The binder covered a patch of the target made of neighbouring β-strands and a protruding, lysine-rich loop. The target was an Arm DNA-binding domain-containing protein from Bacteroidaceae, and the binder was an antibody Fv, numbered sequentially along each chain. Nothing was measured in a lab, so every structure and effect described here is a computer prediction.

Target sequence: MKTNRSTFSILFYPNTSKIKKSGACPIVGRITVDGKNTTFSTGLEIMPDDWDNQTGTAKGQSKESVTINKQIEKLRNEISSHYNNMVQ

Starting design: VH: EVQLVESGGGLVQPGGSLRLSCAASGFTLSDYLMSWVRQAPGKGLEWVSLIDYRGKTYYADSVKGRFIISRDNSKNTLYLQMNSLRAEDTAVYYCARVGDDYGMDVWGQGTTVTVSS VL: DIQLTQSPSFLSASVGDRVTITCRASQGILDDLAWYQQKPGKAPKLLIYGASNLESGVPSRFSGSGSGTEFKLTISSLQPEDFATYYCQQAFGQFQRTFGQGTRLEIK

In silico complex, binder last:
Amino acid sequence: MKTNRSTFSILFYPNTSKIKKSGACPIVGRITVDGKNTTFSTGLEIMPDDWDNQTGTAKGQSKESVTINKQIEKLRNEISSHYNNMVQ
Amino acid sequence: EVQLVESGGGLVQPGGSLRLSCAASGFTLSDYLMSWVRQAPGKGLEWVSLIDYRGKTYYADSVKGRFIISRDNSKNTLYLQMNSLRAEDTAVYYCARVGDDYGMDVWGQGTTVTVSS
Amino acid sequence: DIQLTQSPSFLSASVGDRVTITCRASQGILDDLAWYQQKPGKAPKLLIYGASNLESGVPSRFSGSGSGTEFKLTISSLQPEDFATYYCQQAFGQFQRTFGQGTRLEIK
């Protein structure tokens, strides 16, 4: 028997509807709490082909990809920390 | 002077094919995201397809696999090849330019496609 | 898929009235929303982009507001030429450009 009190997830993805002439798309984040979501801009951008939809991260080991993934992880940790404080 | 003019609409039987054209003047098609939008009689607007700056194409689920958007940059003309047409494809088809602010800021007058036995 | 729901679907108002049309998105779309006006037998015309930016040549009585999931189009003083159907449209999804179902505005 499992007990569920609250659901929480974070998803990052490129907003391909806002593709630029360079081919880059802004990266957005989506927080979902108990089925309700909020979307926010990360201020980052990426070529869609460089994005891994399964992991929600930039592909590869280039300096740019590593930097993007560090910034995404910082955002994920900060948001997760705020959520954990709320439910305690 | 910026203008889009659609043509190629008409009456076609179910299962048939039709090719729509959209001639652009006053701007270069490949500098913009270009879209097809349709409107069934008495109904609202429905997005159909888009081609981006680099020529990659995107489709609504309702037309995916049956419709092909393309452009000919030498003629500054956008196309929509419609195959395996169904009665629910009956609509006025508009060609639209997506501006730099991502609104559809230029529209053609529309061309009517009727799919009927 | 991002669904847009407009309310009301139909509105009748008098010349000079302030009219507000609401568009609600099924998920957050930031400010990636446009408003269009369509008169019978004509192509749609862009009014507002980016939720609140007035397109060039559109009368200043039109304004847009909102972000996230709830957006409003306001006509501050309704004129006879504003009889039309109004559509909201999102440009946030993965190249999908979903339209709301429309709001038909009639002038009394």

At the start, the light chain lay across the target's strands, around Tyr13, Val28, Arg30 and Asn37 to Phe40, and reached the loop at Asn15. The heavy chain met that loop from Lys18 to Ser22. Below, binder residues carry a chain label, and the partners they touched belong to the target.

## Round 1: glycine and phenylalanine

The first substitutions were light-chain Gly28Leu/Phe95Glu. The glycine's backbone had hydrogen-bonded to Asn37 and Thr39, while the phenylalanine packed against Thr16 and Ile19 and bonded through its backbone to Ser17. The pair was predicted to be very harmful, and no reliable binding geometry emerged. Crowding beside the strand or a charge on a nonpolar contact could have been responsible.

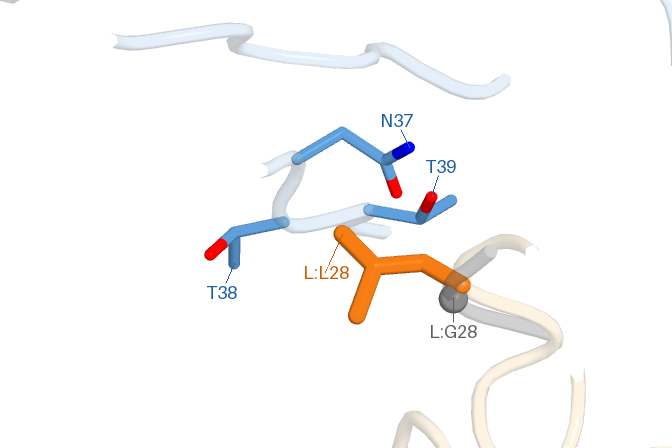
Light-chain Gly28Leu is overlaid on the earlier pose near Asn37, Thr38 and Thr39, with the old residue gray, the new one orange and the target blue. Only one of the repeated predictions is pictured each time, with dashes for its possible hydrogen bonds; the text goes by what most predictions agree on, which may be fewer bonds.

## Round 2: the edge of CDR-H1

Heavy-chain Asp31Asn removed a charge that only grazed Lys21. It was predicted to be harmless, with no real gain, and was not kept. Asparagine grazed the same lysine, suggesting that the charge mattered little. Elsewhere, light-chain Gly93 added backbone hydrogen bonds to Asn15 and Thr16.

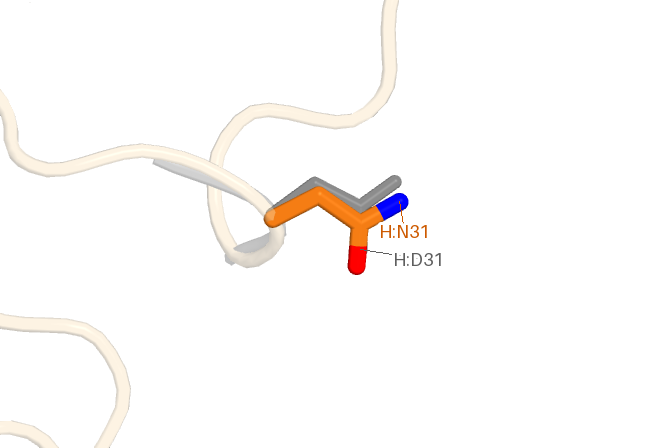
Heavy-chain Asp31Asn is shown with no target residue close enough to draw.

## Round 3: two rings on the loop

Heavy-chain Tyr102Asn came with light-chain Phe95Leu. The tyrosine had packed on Lys18 and hydrogen-bonded to the backbone of Lys18 and Ile19, and the phenylalanine lay against Thr16 and Ile19. Together they were predicted to be severely harmful, leaving the pose uncertain. Asparagine probably lacked tyrosine's reach, though losing either ring may have counted.

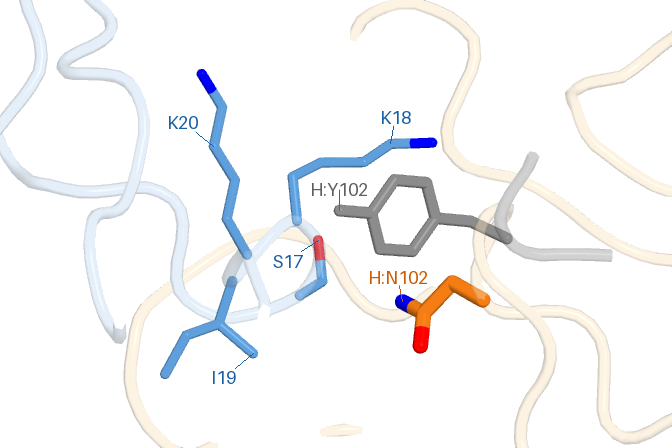
Heavy-chain Tyr102Asn is shown beside Ser17, Lys18, Ile19 and Lys20.

## Round 4: both chains

Heavy-chain Tyr32Asn/Lys56Gly was combined with light-chain Leu30Glu/Ala91Asn. Neither heavy-chain residue had a consistent contact. The leucine packed on Thr39 and Phe40, and the alanine brushed Asn15, Ser17 and Lys18. This set was predicted to be very harmful and gave no dependable pose. Glutamate against a phenylalanine was a plausible cause, but was not tested alone.

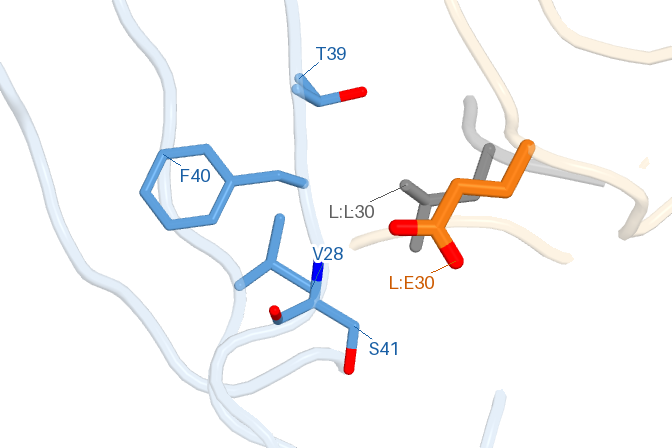
Light-chain Leu30Glu is shown with Val28, Thr39, Phe40 and Ser41.

## Round 5: valine and tyrosine

Heavy-chain Asp31Val altered the residue skimming Lys21, and light-chain Phe95Tyr added a hydroxyl to the ring on Thr16 and Ile19. The combination was predicted to be harmful, and the binder could not be placed with confidence. The hydroxyl may have fitted poorly, or valine may have disturbed CDR-H1.

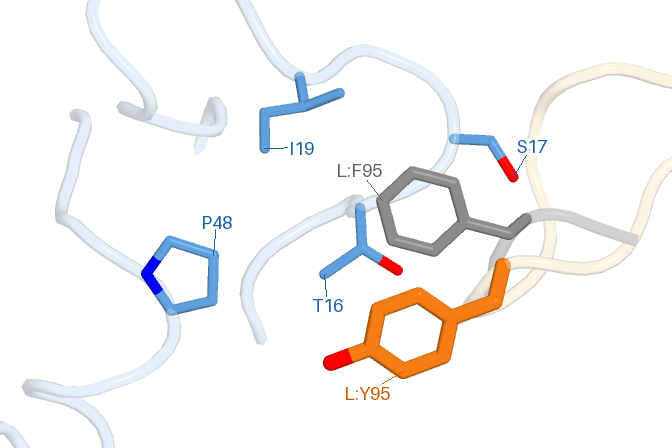
Light-chain Phe95Tyr is shown among Thr16, Ser17, Ile19 and Pro48.

## Round 6: CDR-H2, CDR-H3 and CDR-L3

Heavy-chain Tyr53Phe/Arg54Gly/Asp100Glu accompanied light-chain Phe92Asp. The tyrosine had packed along Ile19 to Lys21, the arginine bonded to the Ser22 backbone, and the aspartate just reached Lys21. The phenylalanine rested on Tyr13, Asn15, Val28 and Thr39.

The result was predicted to be harmful. Heavy-chain Phe53 kept its packing, but Gly54 and Glu100 on that chain made no lasting contact. Light-chain Asp92 hydrogen-bonded to Tyr13 and formed a salt bridge with Arg30. These polar gains apparently did not repay the lost ring packing and Ser22 bond.

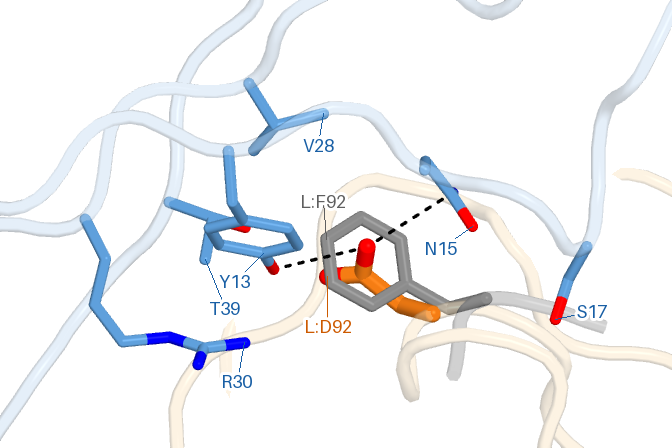
Light-chain Phe92Asp is shown with Tyr13, Asn15, Ser17, Val28, Arg30 and Thr39.

## Round 7: histidine in CDR-L3

Light-chain Phe92His exchanged the ring resting on Tyr13, Asn15, Val28 and Thr39. This single substitution was predicted to be very helpful, and the variant became the current lead.

Histidine still packed on Tyr13, Asn15 and Val28, and now hydrogen-bonded to the first two. Light-chain Gly93 gained backbone bonds to Asn15 and Thr16, while light-chain Phe95 lost its Thr16 packing. This partly polar site seemed to reward a flat ring that could also hydrogen-bond, a combination that neither phenylalanine nor aspartate offered.

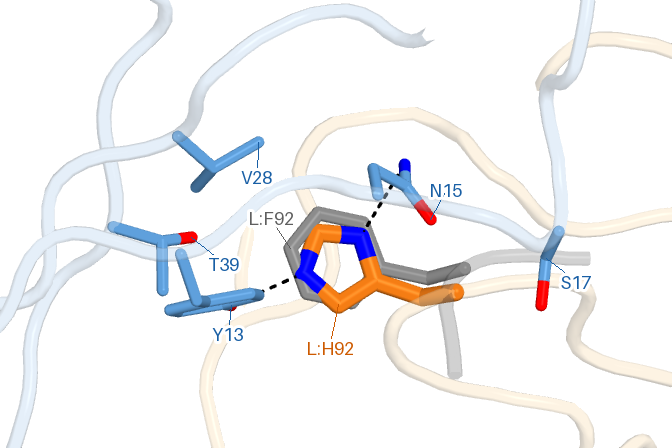
Light-chain Phe92His is shown with Tyr13, Asn15, Ser17, Val28 and Thr39.

## Round 8: histidine and leucine

Heavy-chain Tyr53His changed the ring along Ile19 to Lys21, and light-chain His92Leu replaced the residue bonded to Tyr13 and Asn15. The two were predicted to be strongly harmful, with no credible pose. Leucine could not make histidine's side-chain hydrogen bonds, and the smaller heavy-chain ring may have covered the loop less well.

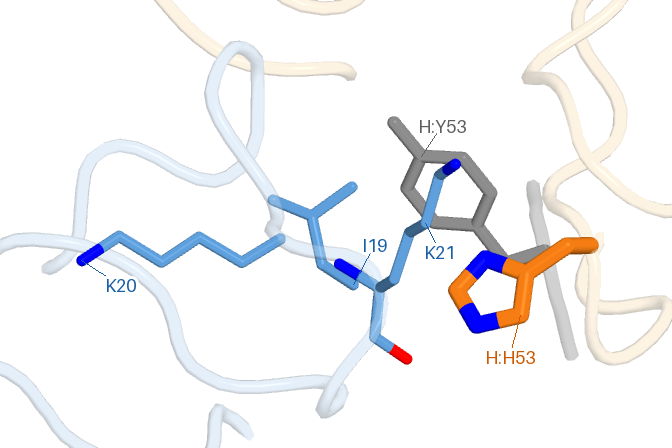
Heavy-chain Tyr53His is overlaid on the earlier pose beside Ile19, Lys20 and Lys21.

## Round 9: tryptophan in CDR-L3

Heavy-chain Asp31Asn, at the Lys21 fringe, returned with light-chain Arg97Trp, where arginine had bonded to the Ser17 backbone. The pair was predicted to be harmless but no improvement, so the current lead stood.

Tryptophan both bonded to and packed on Ser17, and light-chain Phe95 gained packing on Thr16 and Ser17. However, light-chain His92 traded its Asn15 bond for a backbone bond to Ser17, and heavy-chain Tyr102 lost packing on Ile19. Gains and losses may have cancelled.

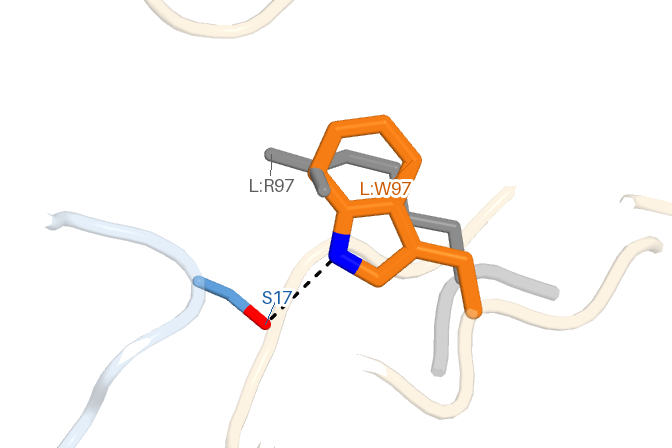
Light-chain Arg97Trp is shown next to Ser17.

## Round 10: CDR-H1, CDR-L1 and CDR-L3

Heavy-chain Asp31Asn was joined by light-chain Gln27Thr/Ala91Gly/Arg97Trp. The aspartate had grazed Lys21, the glutamine bonded to Arg30, the alanine brushed Asn15, Ser17 and Lys18, and the arginine bonded to Ser17. Predicted to be helpful, all four were carried into the current lead.

Light-chain Thr27 hydrogen-bonded to Asn37, light-chain Trp97 again engaged Ser17, and light-chain Phe95 gained packing on Thr16, Ser17 and Ile19. Heavy-chain Tyr102 again lost its Ile19 packing. Comparison with round 9 pointed to the threonine, the glycine or both, perhaps because smaller residues let the light chain settle closer.

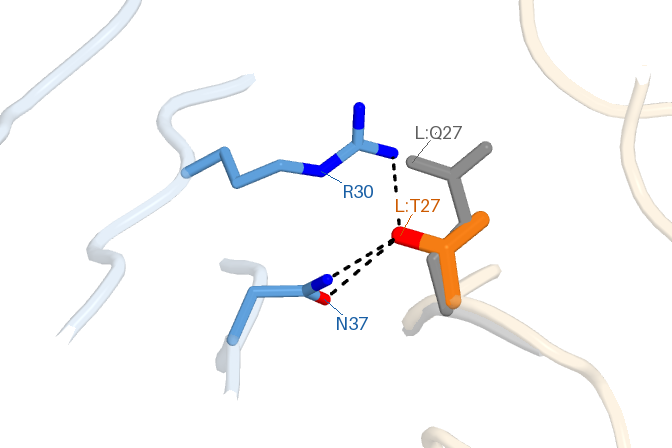
Light-chain Gln27Thr is shown with Arg30 and Asn37.

## Round 11: CDR-L2 and CDR-L3

Light-chain Glu55Gln/Gln96Pro replaced two residues with no steady hold on the target. The substitutions were predicted to be helpful, and both entered the current lead.

Neither new residue made a steady contact, so any effect was presumably indirect, such as proline stiffening CDR-L3. Heavy-chain Arg54 gained packing on Gly23, heavy-chain Tyr58 packed on Thr16, and light-chain His92 added a backbone bond to Ser17. Light-chain Phe95 lost its Ile19 packing.

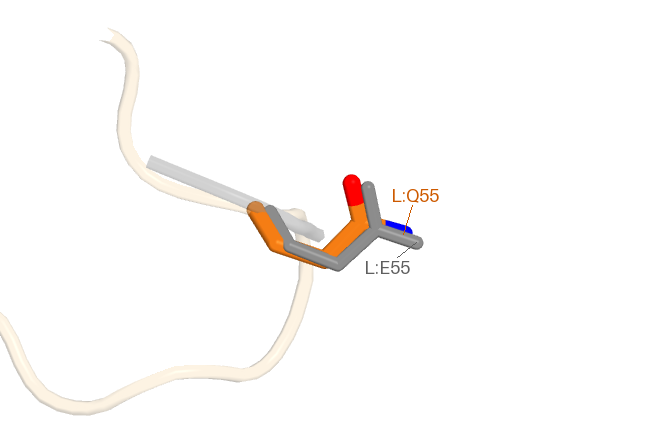
Light-chain Glu55Gln is shown with no target residue near enough to draw.

## Round 12: an arginine and three glycines

Heavy-chain Arg54Phe, at the Ser22 and Gly23 contact, came with light-chain Gly28Phe/Gly91His/Gly93Val. On the light chain, Gly28 had bonded to Arg30 and Asn37, Gly91 skimmed the loop, and Gly93 made backbone bonds to Asn15, Thr16 and Ser17. The set was predicted to be highly harmful, and no trustworthy pose remained. Side chains probably crowded places where the backbone had approached closely.

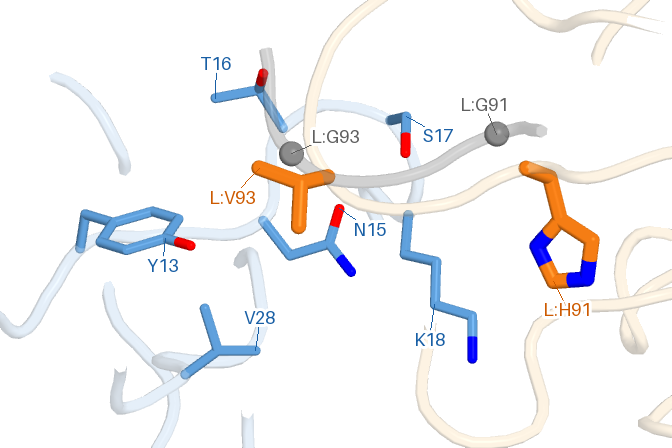
Light-chain Gly91His/Gly93Val is shown with Tyr13, Asn15 to Lys18, and Val28.

## Round 13: tryptophan in CDR-L1

Light-chain Leu30Trp enlarged the residue packed on Val28, Thr39 and Phe40. It was predicted to be very harmful.

Tryptophan kept Val28 and Phe40 but exchanged Thr39 for Ser41. Light-chain Thr27 lost its Asn37 bond, light-chain His92 its Ser17 bond, and heavy-chain Arg54 its Gly23 packing. The bulk seemed to shift the binder, and new contacts, including a salt bridge from heavy-chain Lys56 to Asp49, did not compensate.

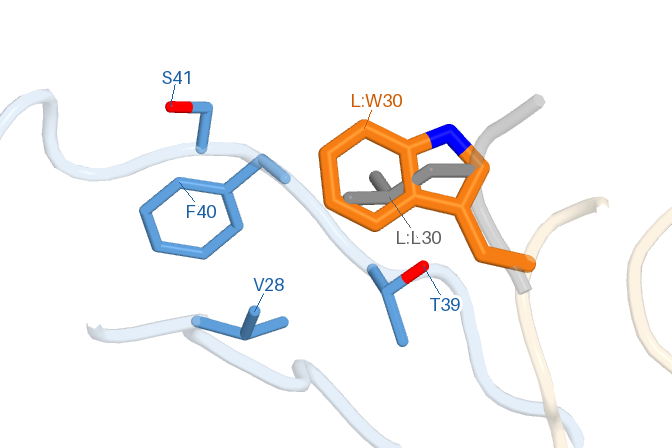
Light-chain Leu30Trp is shown with Val28, Thr39, Phe40 and Ser41.

## Round 14: aromatics in CDR-H2 and CDR-L3

Heavy-chain Tyr53Phe removed a hydroxyl from the ring along Ile19 to Lys21, and light-chain Phe95Ile replaced the ring on Thr16 and Ser17. The pair was predicted to be markedly harmful, leaving the pose unresolved. Heavy-chain Phe53 had kept its packing in round 6, which made isoleucine the likelier cause without proving it.

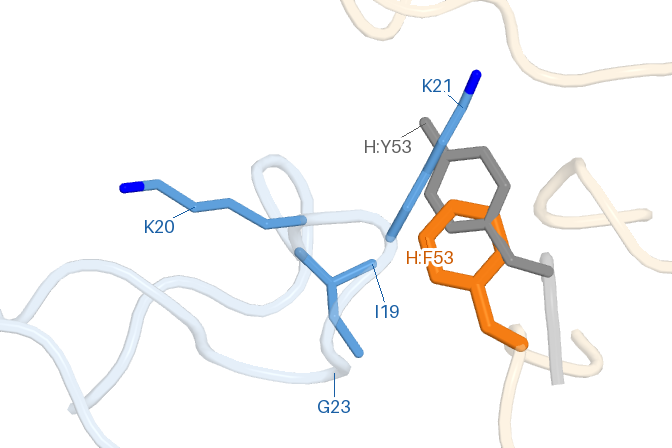
Heavy-chain Tyr53Phe is shown with Ile19, Lys20, Lys21 and Gly23.

## Round 15: threonine in CDR-L1

Light-chain Leu30Thr put a smaller, polar residue on the Val28, Thr39 and Phe40 patch. This was predicted to be harmful. Threonine packed only on Thr39 and bonded to it through the backbone, while light-chain His92 regained its Asn15 bond. With tryptophan apparently too large and threonine too short, leucine seemed well matched to the space.

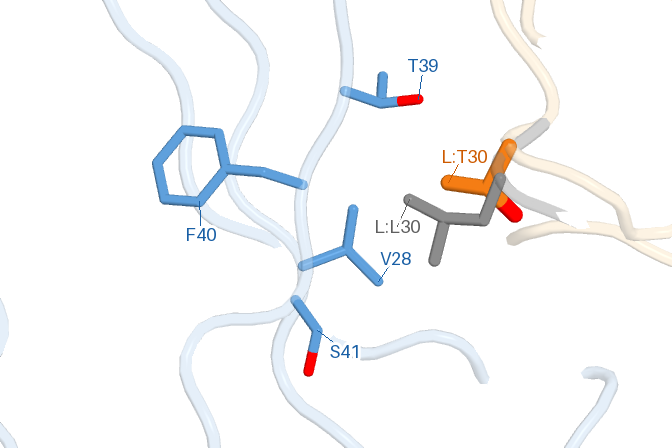
Light-chain Leu30Thr is shown with Val28, Thr39, Phe40 and Ser41.

## Round 16: CDR-H3 and two glycines

Heavy-chain Asp101Thr/Tyr102Phe was paired with light-chain Gly28Val/Gly93Asn. The aspartate had grazed Lys18, the tyrosine bonded to the Lys18 and Ile19 backbone, and the glycines bonded to the strands and loop, respectively. The combination was predicted to be severely harmful and yielded no convincing pose. Losing the tyrosine hydroxyl or filling either glycine position could explain it.

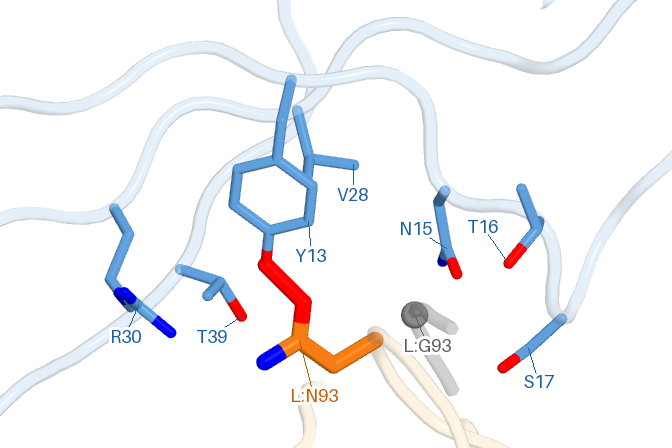
Light-chain Gly93Asn is shown with Tyr13, Asn15 to Ser17, Val28, Arg30 and Thr39.

## Round 17: leucine in CDR-L3

Light-chain Gly93Leu added a side chain where the backbone bonded to Asn15, Thr16 and Ser17. On its own, it was predicted to be very harmful.

Leucine kept the Asn15 and Ser17 bonds, lost the Thr16 bond and packed on Tyr13. Meanwhile, light-chain His92 lost both its hold on Tyr13 and its Ser17 bond. The new side chain appeared to displace a more valuable neighbour.

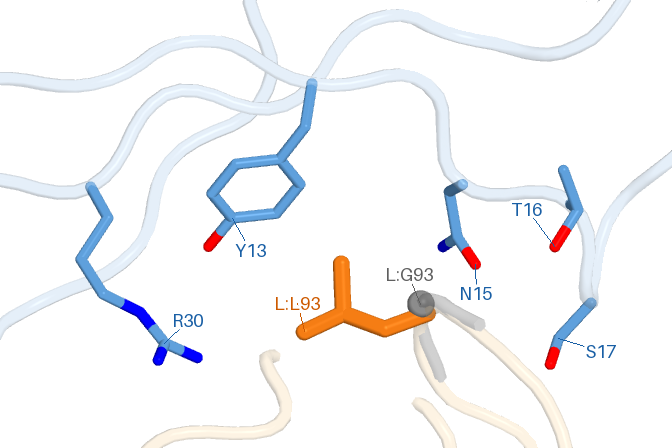
Light-chain Gly93Leu is shown with Tyr13, Asn15, Thr16, Ser17 and Arg30.

## The resulting design

The round 11 design was the best overall, predicted to be far better than the start and modelled with a confident interface. It carried heavy-chain Asp31Asn and light-chain Gln27Thr/Glu55Gln/Ala91Gly/Phe92His/Gln96Pro/Arg97Trp.

Final design: VH: EVQLVESGGGLVQPGGSLRLSCAASGFTLSNYLMSWVRQAPGKGLEWVSLIDYRGKTYYADSVKGRFIISRDNSKNTLYLQMNSLRAEDTAVYYCARVGDDYGMDVWGQGTTVTVSS VL: DIQLTQSPSFLSASVGDRVTITCRASTGILDDLAWYQQKPGKAPKLLIYGASNLQSGVPSRFSGSGSGTEFKLTISSLQPEDFATYYCQQGHGQFPWTFGQGTRLEIK

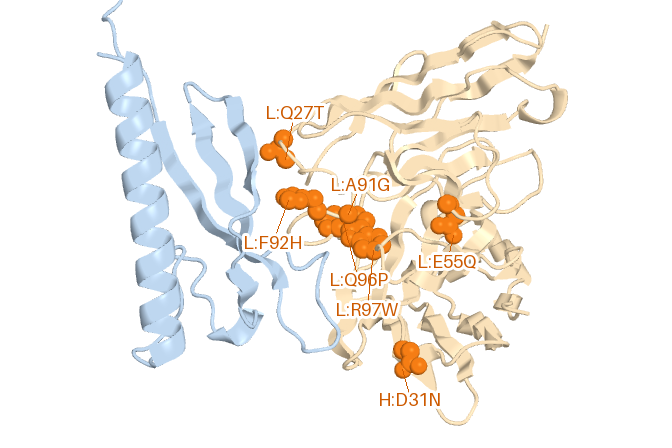
The whole final complex is shown with the target pale blue, the binder pale orange and the side chains that differ from the start as orange spheres.

On the strands, the predictions favored light-chain His92, a ring able to pack on Val28 and Tyr13 while hydrogen-bonding to the latter. They also favored a medium-sized nonpolar residue, light-chain Leu30, on Val28, Thr39 and Phe40, and glycine at light-chain 93, with its backbone against Asn15 to Ser17. Single substitutions supported all three choices.

Evidence elsewhere came from grouped substitutions or contacts alone. The favored design placed small residues, light-chain Thr27 and Gly28, against Arg30 and Asn37. It surrounded the loop with aromatics: light-chain Phe95 and Trp97, and heavy-chain Tyr53, Tyr58 and Tyr102. Heavy-chain Leu33 packed on Ile19, heavy-chain Arg54 bonded to the Ser22 backbone, and light-chain Asp32 formed a salt bridge with Lys18.

The predictions argued against adding bulk at light-chain Gly93 or resizing light-chain Leu30. Every variant replacing light-chain Gly28 or Phe95, or heavy-chain Tyr53 or Tyr102, also fared worse, though none was changed alone. Overall, they favored close backbone contact and fitted rings over added bulk or a new salt bridge gained at the cost of packing.